Designing a minibinder against PhoB

The target comes from PhoB of Nitrospira sp., the transcriptional regulator of the phosphate regulon, and may represent a single domain of that protein.

Target sequence: MDLTCHEVLVNGHAVDLTPREFQILKQFLESPRRVFSRQEMFNRVWGEGYALEEHALDVHIHSLRQKIEQNPASPTCLLTVRGVGYKLRG

Starting binder, 67 residues: PNLPRRERWRRIRIPRGSRIIRISRSGFVIVIDPRGNFYLIIMQRPILEVRRRRIGNNTYLYIRIRQ

The site combines an exposed strand of the target, His6 to Val10, with nearby loops and hydrophobic helix residues such as Leu25, Leu29 and Ile68. The binder's fourth strand pairs with the target strand through backbone hydrogen bonds. All structures and binding outcomes described here are computed, and none has been measured in an experiment. Each design applies mutations to the parent sequence, meaning the best binder so far.

1. The first design combines F38R, L40Y and I42D. All three original residues pair with the target's backbone, while Phe38 touches its Leu3, Thr4 and Cys5, Leu40 its Leu25 and Leu29, and Ile42 its Ile68. The combination is expected to reduce affinity, and no reliable complex emerges. Burying a charged aspartate beside a hydrophobic residue is one plausible cost.

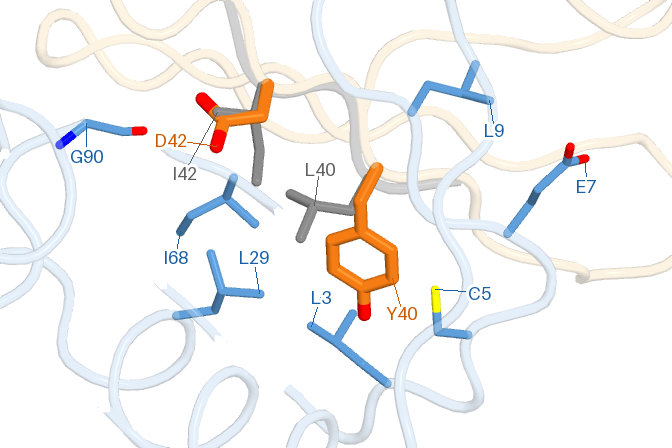
L40Y and I42D laid onto the parent's pose near target Leu9, Leu29 and Ile68, with old side chains gray, new ones orange and target residues blue. These views use one predicted model apiece and draw its polar contacts as dashes; only those that persist from model to model count as bonds in the text.

2. I12T, R22K and I42Y alter Ile12, which rests on target Gly12, Arg22, which hydrogen-bonds to the backbone of target Leu29, and Ile42, next to target Ile68. Reduced affinity is expected, with the binder's placement uncertain. Tyrosine may be too bulky for position 42, though either other mutation could contribute.

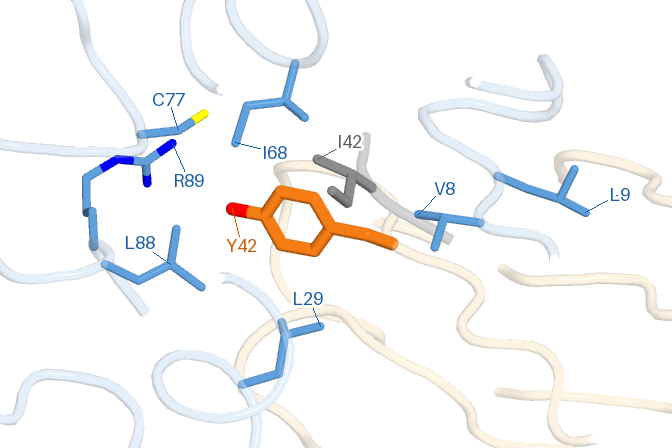
I42Y among target Val8, Leu29, Ile68 and Leu88.

3. L40M is paired with Q44S. Leu40 lies against target Leu25 and Leu29. Gln44, in the loop after the fourth strand, touches target Val10 and Gln70 and hydrogen-bonds to target Asn11 and the Ile68 backbone. This design is expected to reduce affinity and yields no dependable binding geometry. Serine is probably too short to reach glutamine's partners.

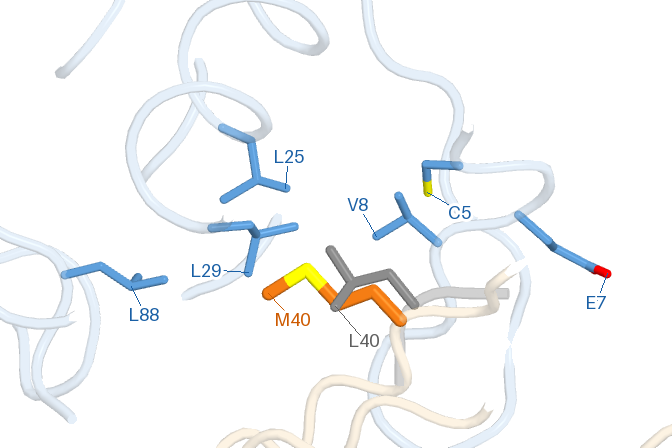
L40M near target Leu25, Leu29 and Leu88.

4. R22N and Q44E change the residues that hydrogen-bond to the target backbone at Leu29 and Ile68, respectively. Affinity is expected to fall, and the new contacts cannot be assigned. Asparagine has less reach than arginine, and a charged glutamate side chain cannot donate a hydrogen bond, so both links may suffer.

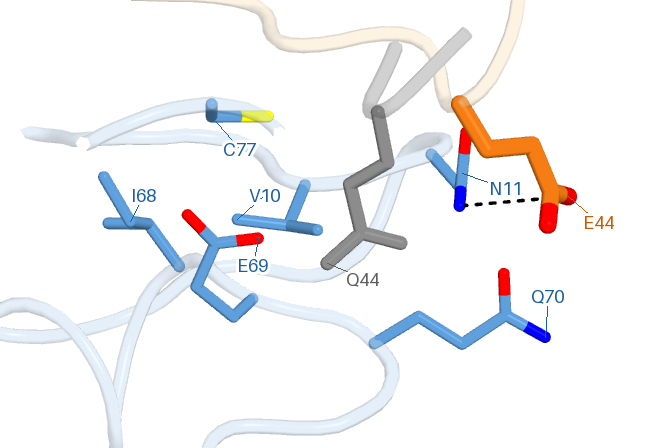
Q44E beside target Asn11, Ile68, Glu69 and Gln70.

5. Next come S26D, F28H and Y39D. Loop residue Ser26 hydrogen-bonds to the backbone of target Arg89, Phe28 in the third strand touches target Leu29, and Tyr39 meets target His6 and Glu7. The set is expected to reduce affinity, leaving no convincing pose. Histidine may cover the leucine poorly, and Asp39 could be repelled by target Glu7.

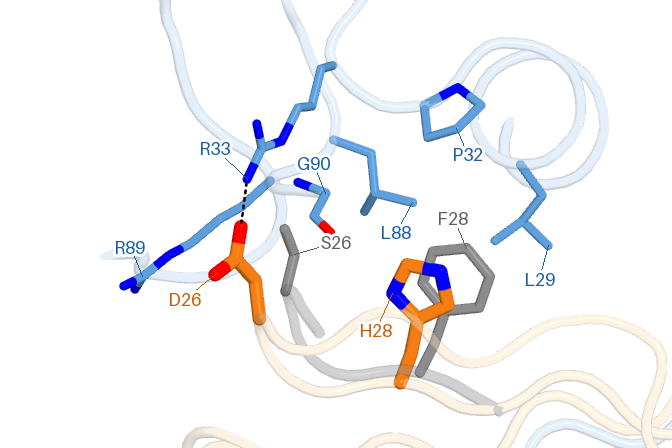
S26D and F28H with target Leu29, Pro32 and Arg89.

6. Y39F removes the hydroxyl from the tyrosine beside target His6 and Glu7, while L40M replaces the leucine against target Leu25 and Leu29. Expected affinity is essentially unchanged, so the parent sequence stays. Phe39 retains only target Glu7, and Met40 adds target Leu88. Binder Ser24 gains a hydrogen bond to the target's Arg89 backbone, but Met43 leaves target Asn11. Methionine appears tolerable here, which casts suspicion on Q44S in design 3.

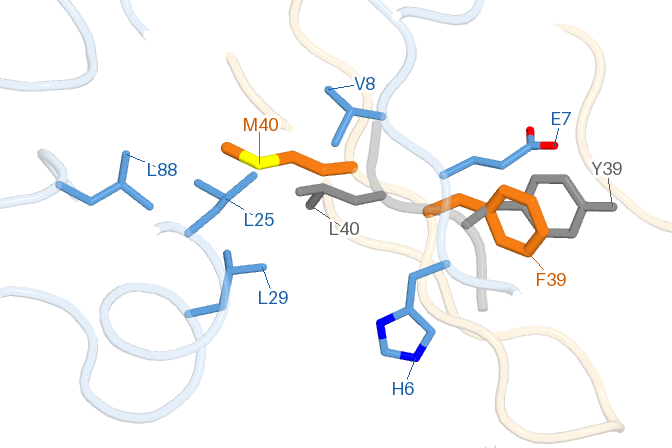
L40M and Y39F near target His6, Glu7, Leu29 and Leu88.

7. Y39P and L40F revisit the same positions, with Tyr39 facing the target's strand and Leu40 its helix. The pair is expected to reduce affinity, and the binder cannot be placed with confidence. Proline might distort the strand at position 39, but its effect is not separated from that of phenylalanine.

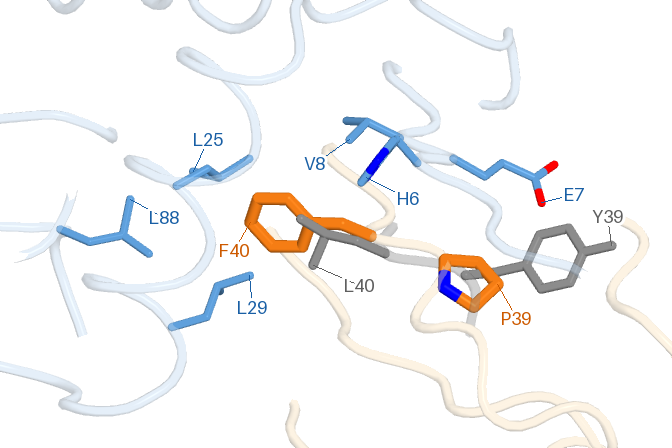
L40F and Y39P alongside target Glu7, Val8 and Leu25.

8. I12M and I42Q replace the isoleucines touching target Gly12 and Ile68, respectively. Lower affinity is expected, without a trustworthy model of the complex. The aspartate, tyrosine and glutamine tried at position 42 all bring polar groups into hydrophobic surroundings, a possible shared liability.

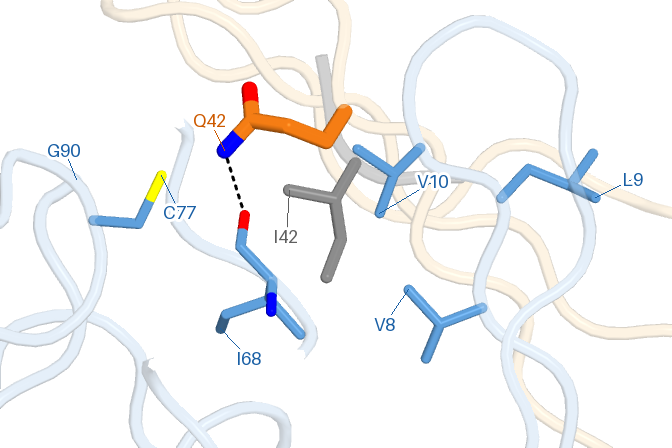
I42Q near target Val10, Ile68 and Cys77.

9. L40P and Q44H act on the leucine that pairs with target Glu7 and Leu9 and the glutamine that bonds to target Asn11 and Ile68. Together they are expected to enhance affinity greatly, and this design becomes the parent sequence. Pro40, lacking an amide hydrogen, loses the bond to target Glu7 but keeps Leu9 and nestles against target Val8, Phe22 and Leu29. His44 hydrogen-bonds to target Asn11 and the backbones of Ile68 and Gln70. Binder Phe38 now reaches target Lys26 and Ile42 target Val8, while Tyr39 leaves target Glu7. Repacking along the strand may outweigh the lost bond, although neither mutation can be credited alone.

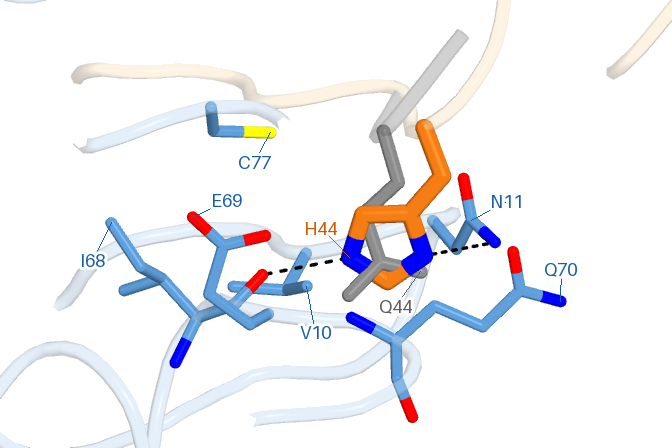
Q44H with target Asn11, Ile68 and Gln70.

10. P40M, M43I and H44S change the proline against target Val8, Phe22 and Leu29, the methionine on target Asn11, and the histidine bonded to target Ile68 and Gln70. A large reduction in affinity is expected, and no clear pose is found. As in design 3, Met40 accompanies Ser44, again suggesting that serine cannot span the gap to the target.

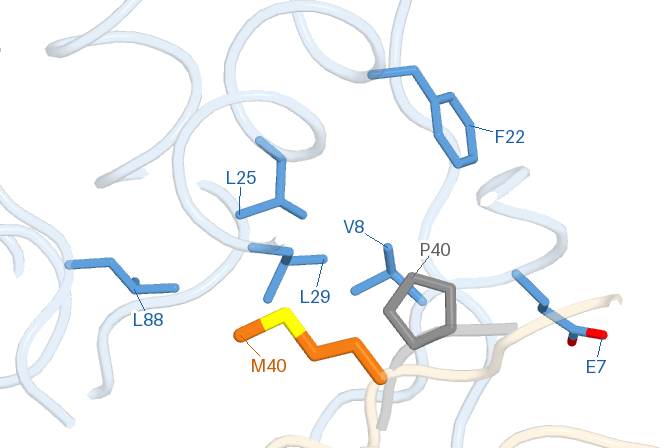
P40M among target Val8, Phe22 and Leu29.

11. F38R, P40Y and H44Q are made together. In the parent sequence, Phe38 touches target Phe22, Lys26 and Glu30, Pro40 sits by target Val8, and His44 lies against target Asn11 and Gln70. The design is expected to enhance affinity, and all three mutations are carried forward. Arg38 pairs with the backbone of target Cys5 and Glu7. Tyr40 pairs with target Glu7 and Leu9 while contacting His6, Val8, Phe22 and Leu29, and Gln44 bonds to target Asn11 and Ile68. Longer strand pairing with broad aromatic packing probably helps. This sequence differs from design 1 only in having isoleucine at 42, which singles out I42D as the problem there.

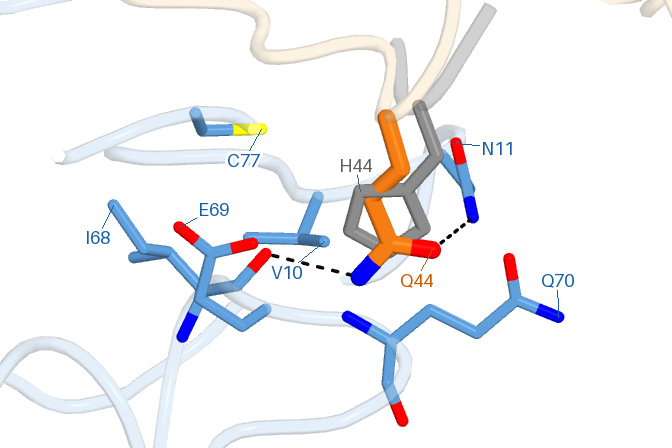
H44Q next to target Val10, Asn11, Ile68 and Gln70.

12. R10V changes a first-strand residue that only grazes target Asn11, and I42L moves the branch point of the side chain on target Val10 and Leu25. Affinity is expected to decline. Val10 of the binder remains marginal, while Leu42 keeps the old contacts and adds target Ile68. The contacts do not explain the loss, though leucine's weaker preference for strands might matter.

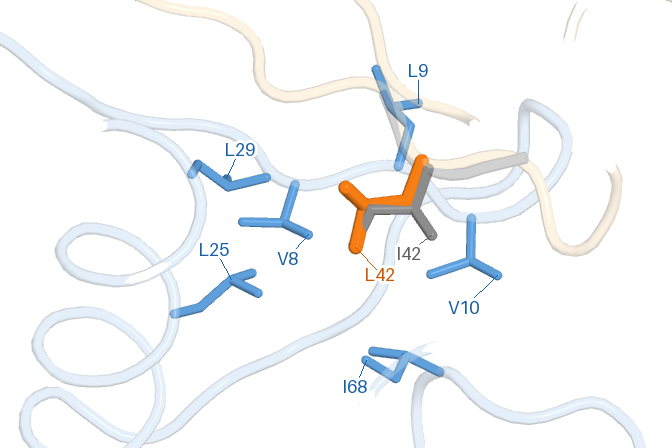
I42L amid target Val10, Leu25 and Ile68.

13. Y40L replaces the ring touching target His6, Val8, Phe22 and Leu29, and P46W enlarges a loop residue that brushes target Arg89. This is expected to reduce affinity sharply. Leu40 gains target Leu25 but misses His6 and Phe22, and Trp46 leans on target Arg89. Binder Asn37 and Arg38 lose their hydrogen bonds to target Cys5 and engage His6. Tyrosine may help hold this end of the strand in position, but removing the loop's proline could also be costly.

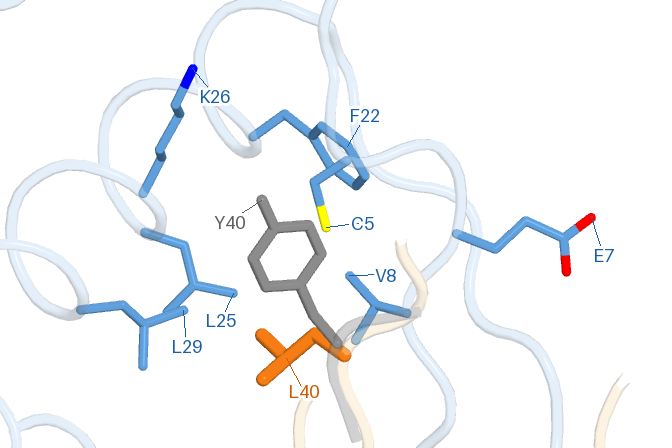
Y40L facing target Val8, Phe22, Leu25 and Leu29.

14. R38Y and I41A affect the arginine paired with target Cys5 and Glu7 and the isoleucine lying on target Leu9. Much lower affinity is expected. Tyr38 preserves the backbone bonds and adds contact with target His6, whereas Ala41 scarcely reaches target Leu9. Lost hydrophobic packing across the paired strands is a likely cause, possibly compounded by the loss of arginine's charge.

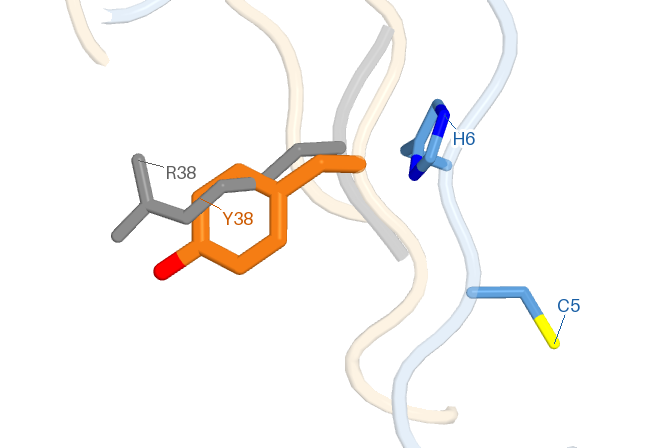
R38Y beside target Cys5 and His6.

15. R22Y substitutes the second-strand arginine bonded to the backbone of target Leu29, and P46E the proline at the fringe of target Arg89. The design is expected to reduce affinity. Tyr22 trades the hydrogen bond for contact with target Pro32, and Glu46 finds no lasting partner. The ring's packing may be a poor exchange for that bond.

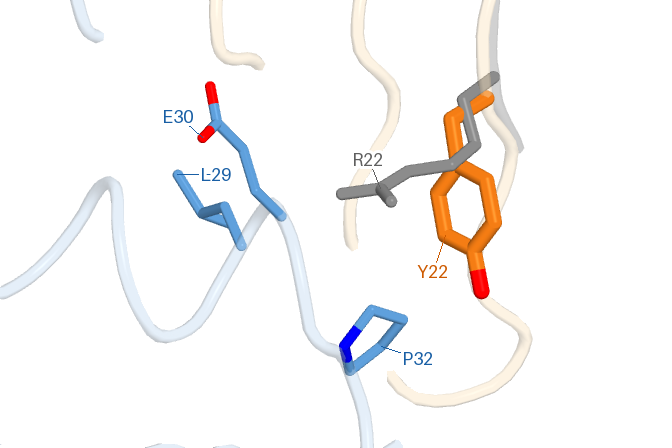
R22Y near target Leu29, Glu30 and Pro32.

16. R10N and I65V alter Arg10, in glancing contact with target Asn11, and Ile65, a sixth-strand residue with no persistent target contact. Enhanced affinity is expected, and both mutations enter the parent sequence. Asn10 still only skims target Asn11, and Val65 stays out of the interface. Their contacts offer no explanation, although an indirect effect on the binder's fold is possible.

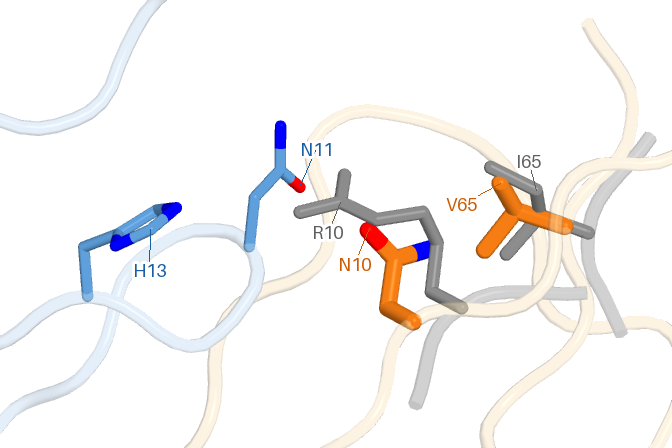
R10N and I65V, shown with target Asn11 and His13.

17. I12Q, R22E and M43I change Ile12 on target Gly12, Arg22 at the backbone of target Leu29, and Met43, which touches target Asn11 and makes a backbone hydrogen bond to target Arg89. The trio is expected to reduce affinity substantially. All three replacements make only faint contact. Binder Gln44 loses part of its hold on target Asn11, and Ser26 its packing on target Arg89. New contacts with target Pro32 and Cys77 apparently cannot offset this widespread loosening.

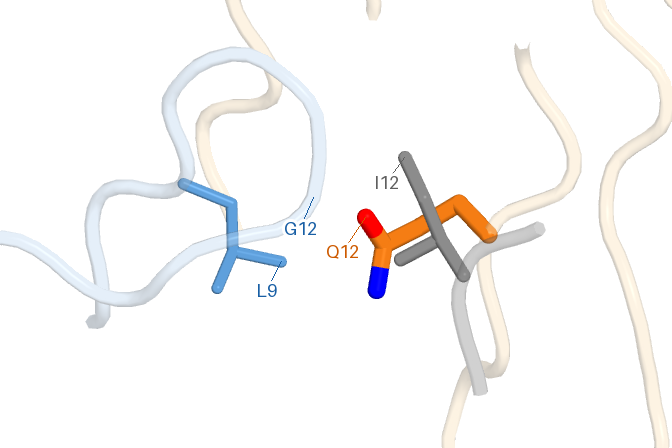
I12Q by target Leu9 and Gly12.

18. R38I replaces the arginine paired with target Cys5 and Glu7, and I42W the isoleucine now touching target Val10, Leu25 and Ile68. Expected affinity drops steeply. Both positions keep their strand pairing, Ile38 adds target His6, and Trp42 also reaches target Leu29, Cys77 and Leu88. However, binder Ser26 loses its hydrogen bonds and packing with target Arg89. The large indole may push that region away, so extra local contact need not benefit the whole interface. R38I may share the blame.

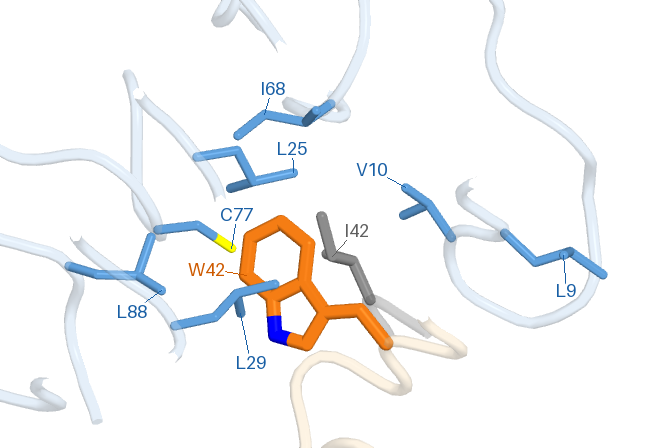
I42W surrounded by target Leu25, Leu29, Ile68, Cys77 and Leu88.

19. Y39E and M43Y modify the tyrosine on target Glu7 and the methionine linking target Asn11 and Arg89. The pair is expected to reduce affinity. Glu39 stays against target Glu7, where like charges may repel, and Tyr43 keeps target Asn11 but loses the bond to Arg89. Binder Arg38 also loses its bond to target Cys5, and Tyr40 its contact with target His6, while contacts appear at target Pro32 and Cys77.

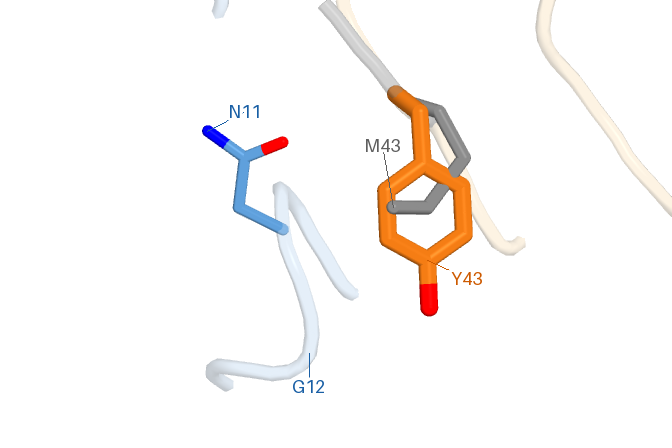
M43Y adjacent to target Asn11 and Gly12.

The best overall is design 16, which carries R10N, F38R, L40Y and I65V relative to the start. Its interface is predicted with confidence, and its expected affinity is far higher than that of the starting binder.

Final sequence: PNLPRRERWNRIRIPRGSRIIRISRSGFVIVIDPRGNRYYIIMQRPILEVRRRRIGNNTYLYIRVRQ

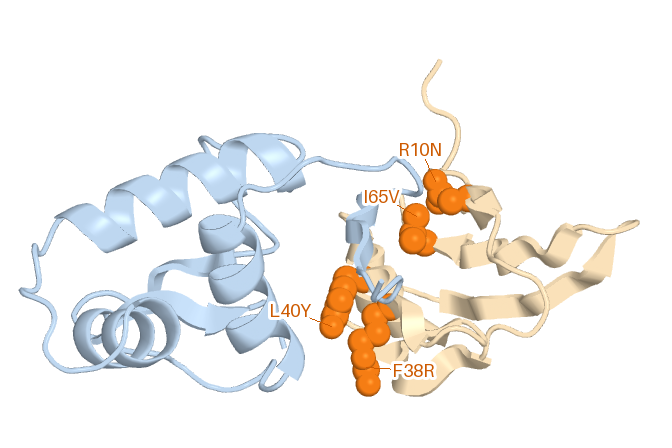
The whole final complex, with the target pale blue, the binder pale orange and side chains that differ from the start as orange spheres.

For this target, the predictions favor a binder strand whose positions 38, 40 and 42 pair with the backbone of target Cys5, Glu7, Leu9 and Asn11. Position 40 does best when it reaches target Phe22 as well as Val8 and Leu29. Proline and tyrosine both do so, and tyrosine allows fuller strand pairing. Position 42 favors compact, hydrophobic isoleucine. Arginine is preferred at 38, though its contacts do not show why, while Tyr39, Ile41 and Met43 cover target Glu7, Leu9 and Asn11.

Around that strand, the predictions favor a hydrogen-bond donor with enough reach at 44, such as glutamine or histidine. They also favor keeping binder Ile12 against target Gly12, Arg22 and Phe28 at target Leu29, and Ser26 at target Arg89. They disfavor charged, polar or oversized residues at 42, very short ones at 41 and 44, and acidic ones at 22, 39 and 44. Because the mutations were made in groups, most of these preferences are inferences, and the clearest is to avoid aspartate at 42.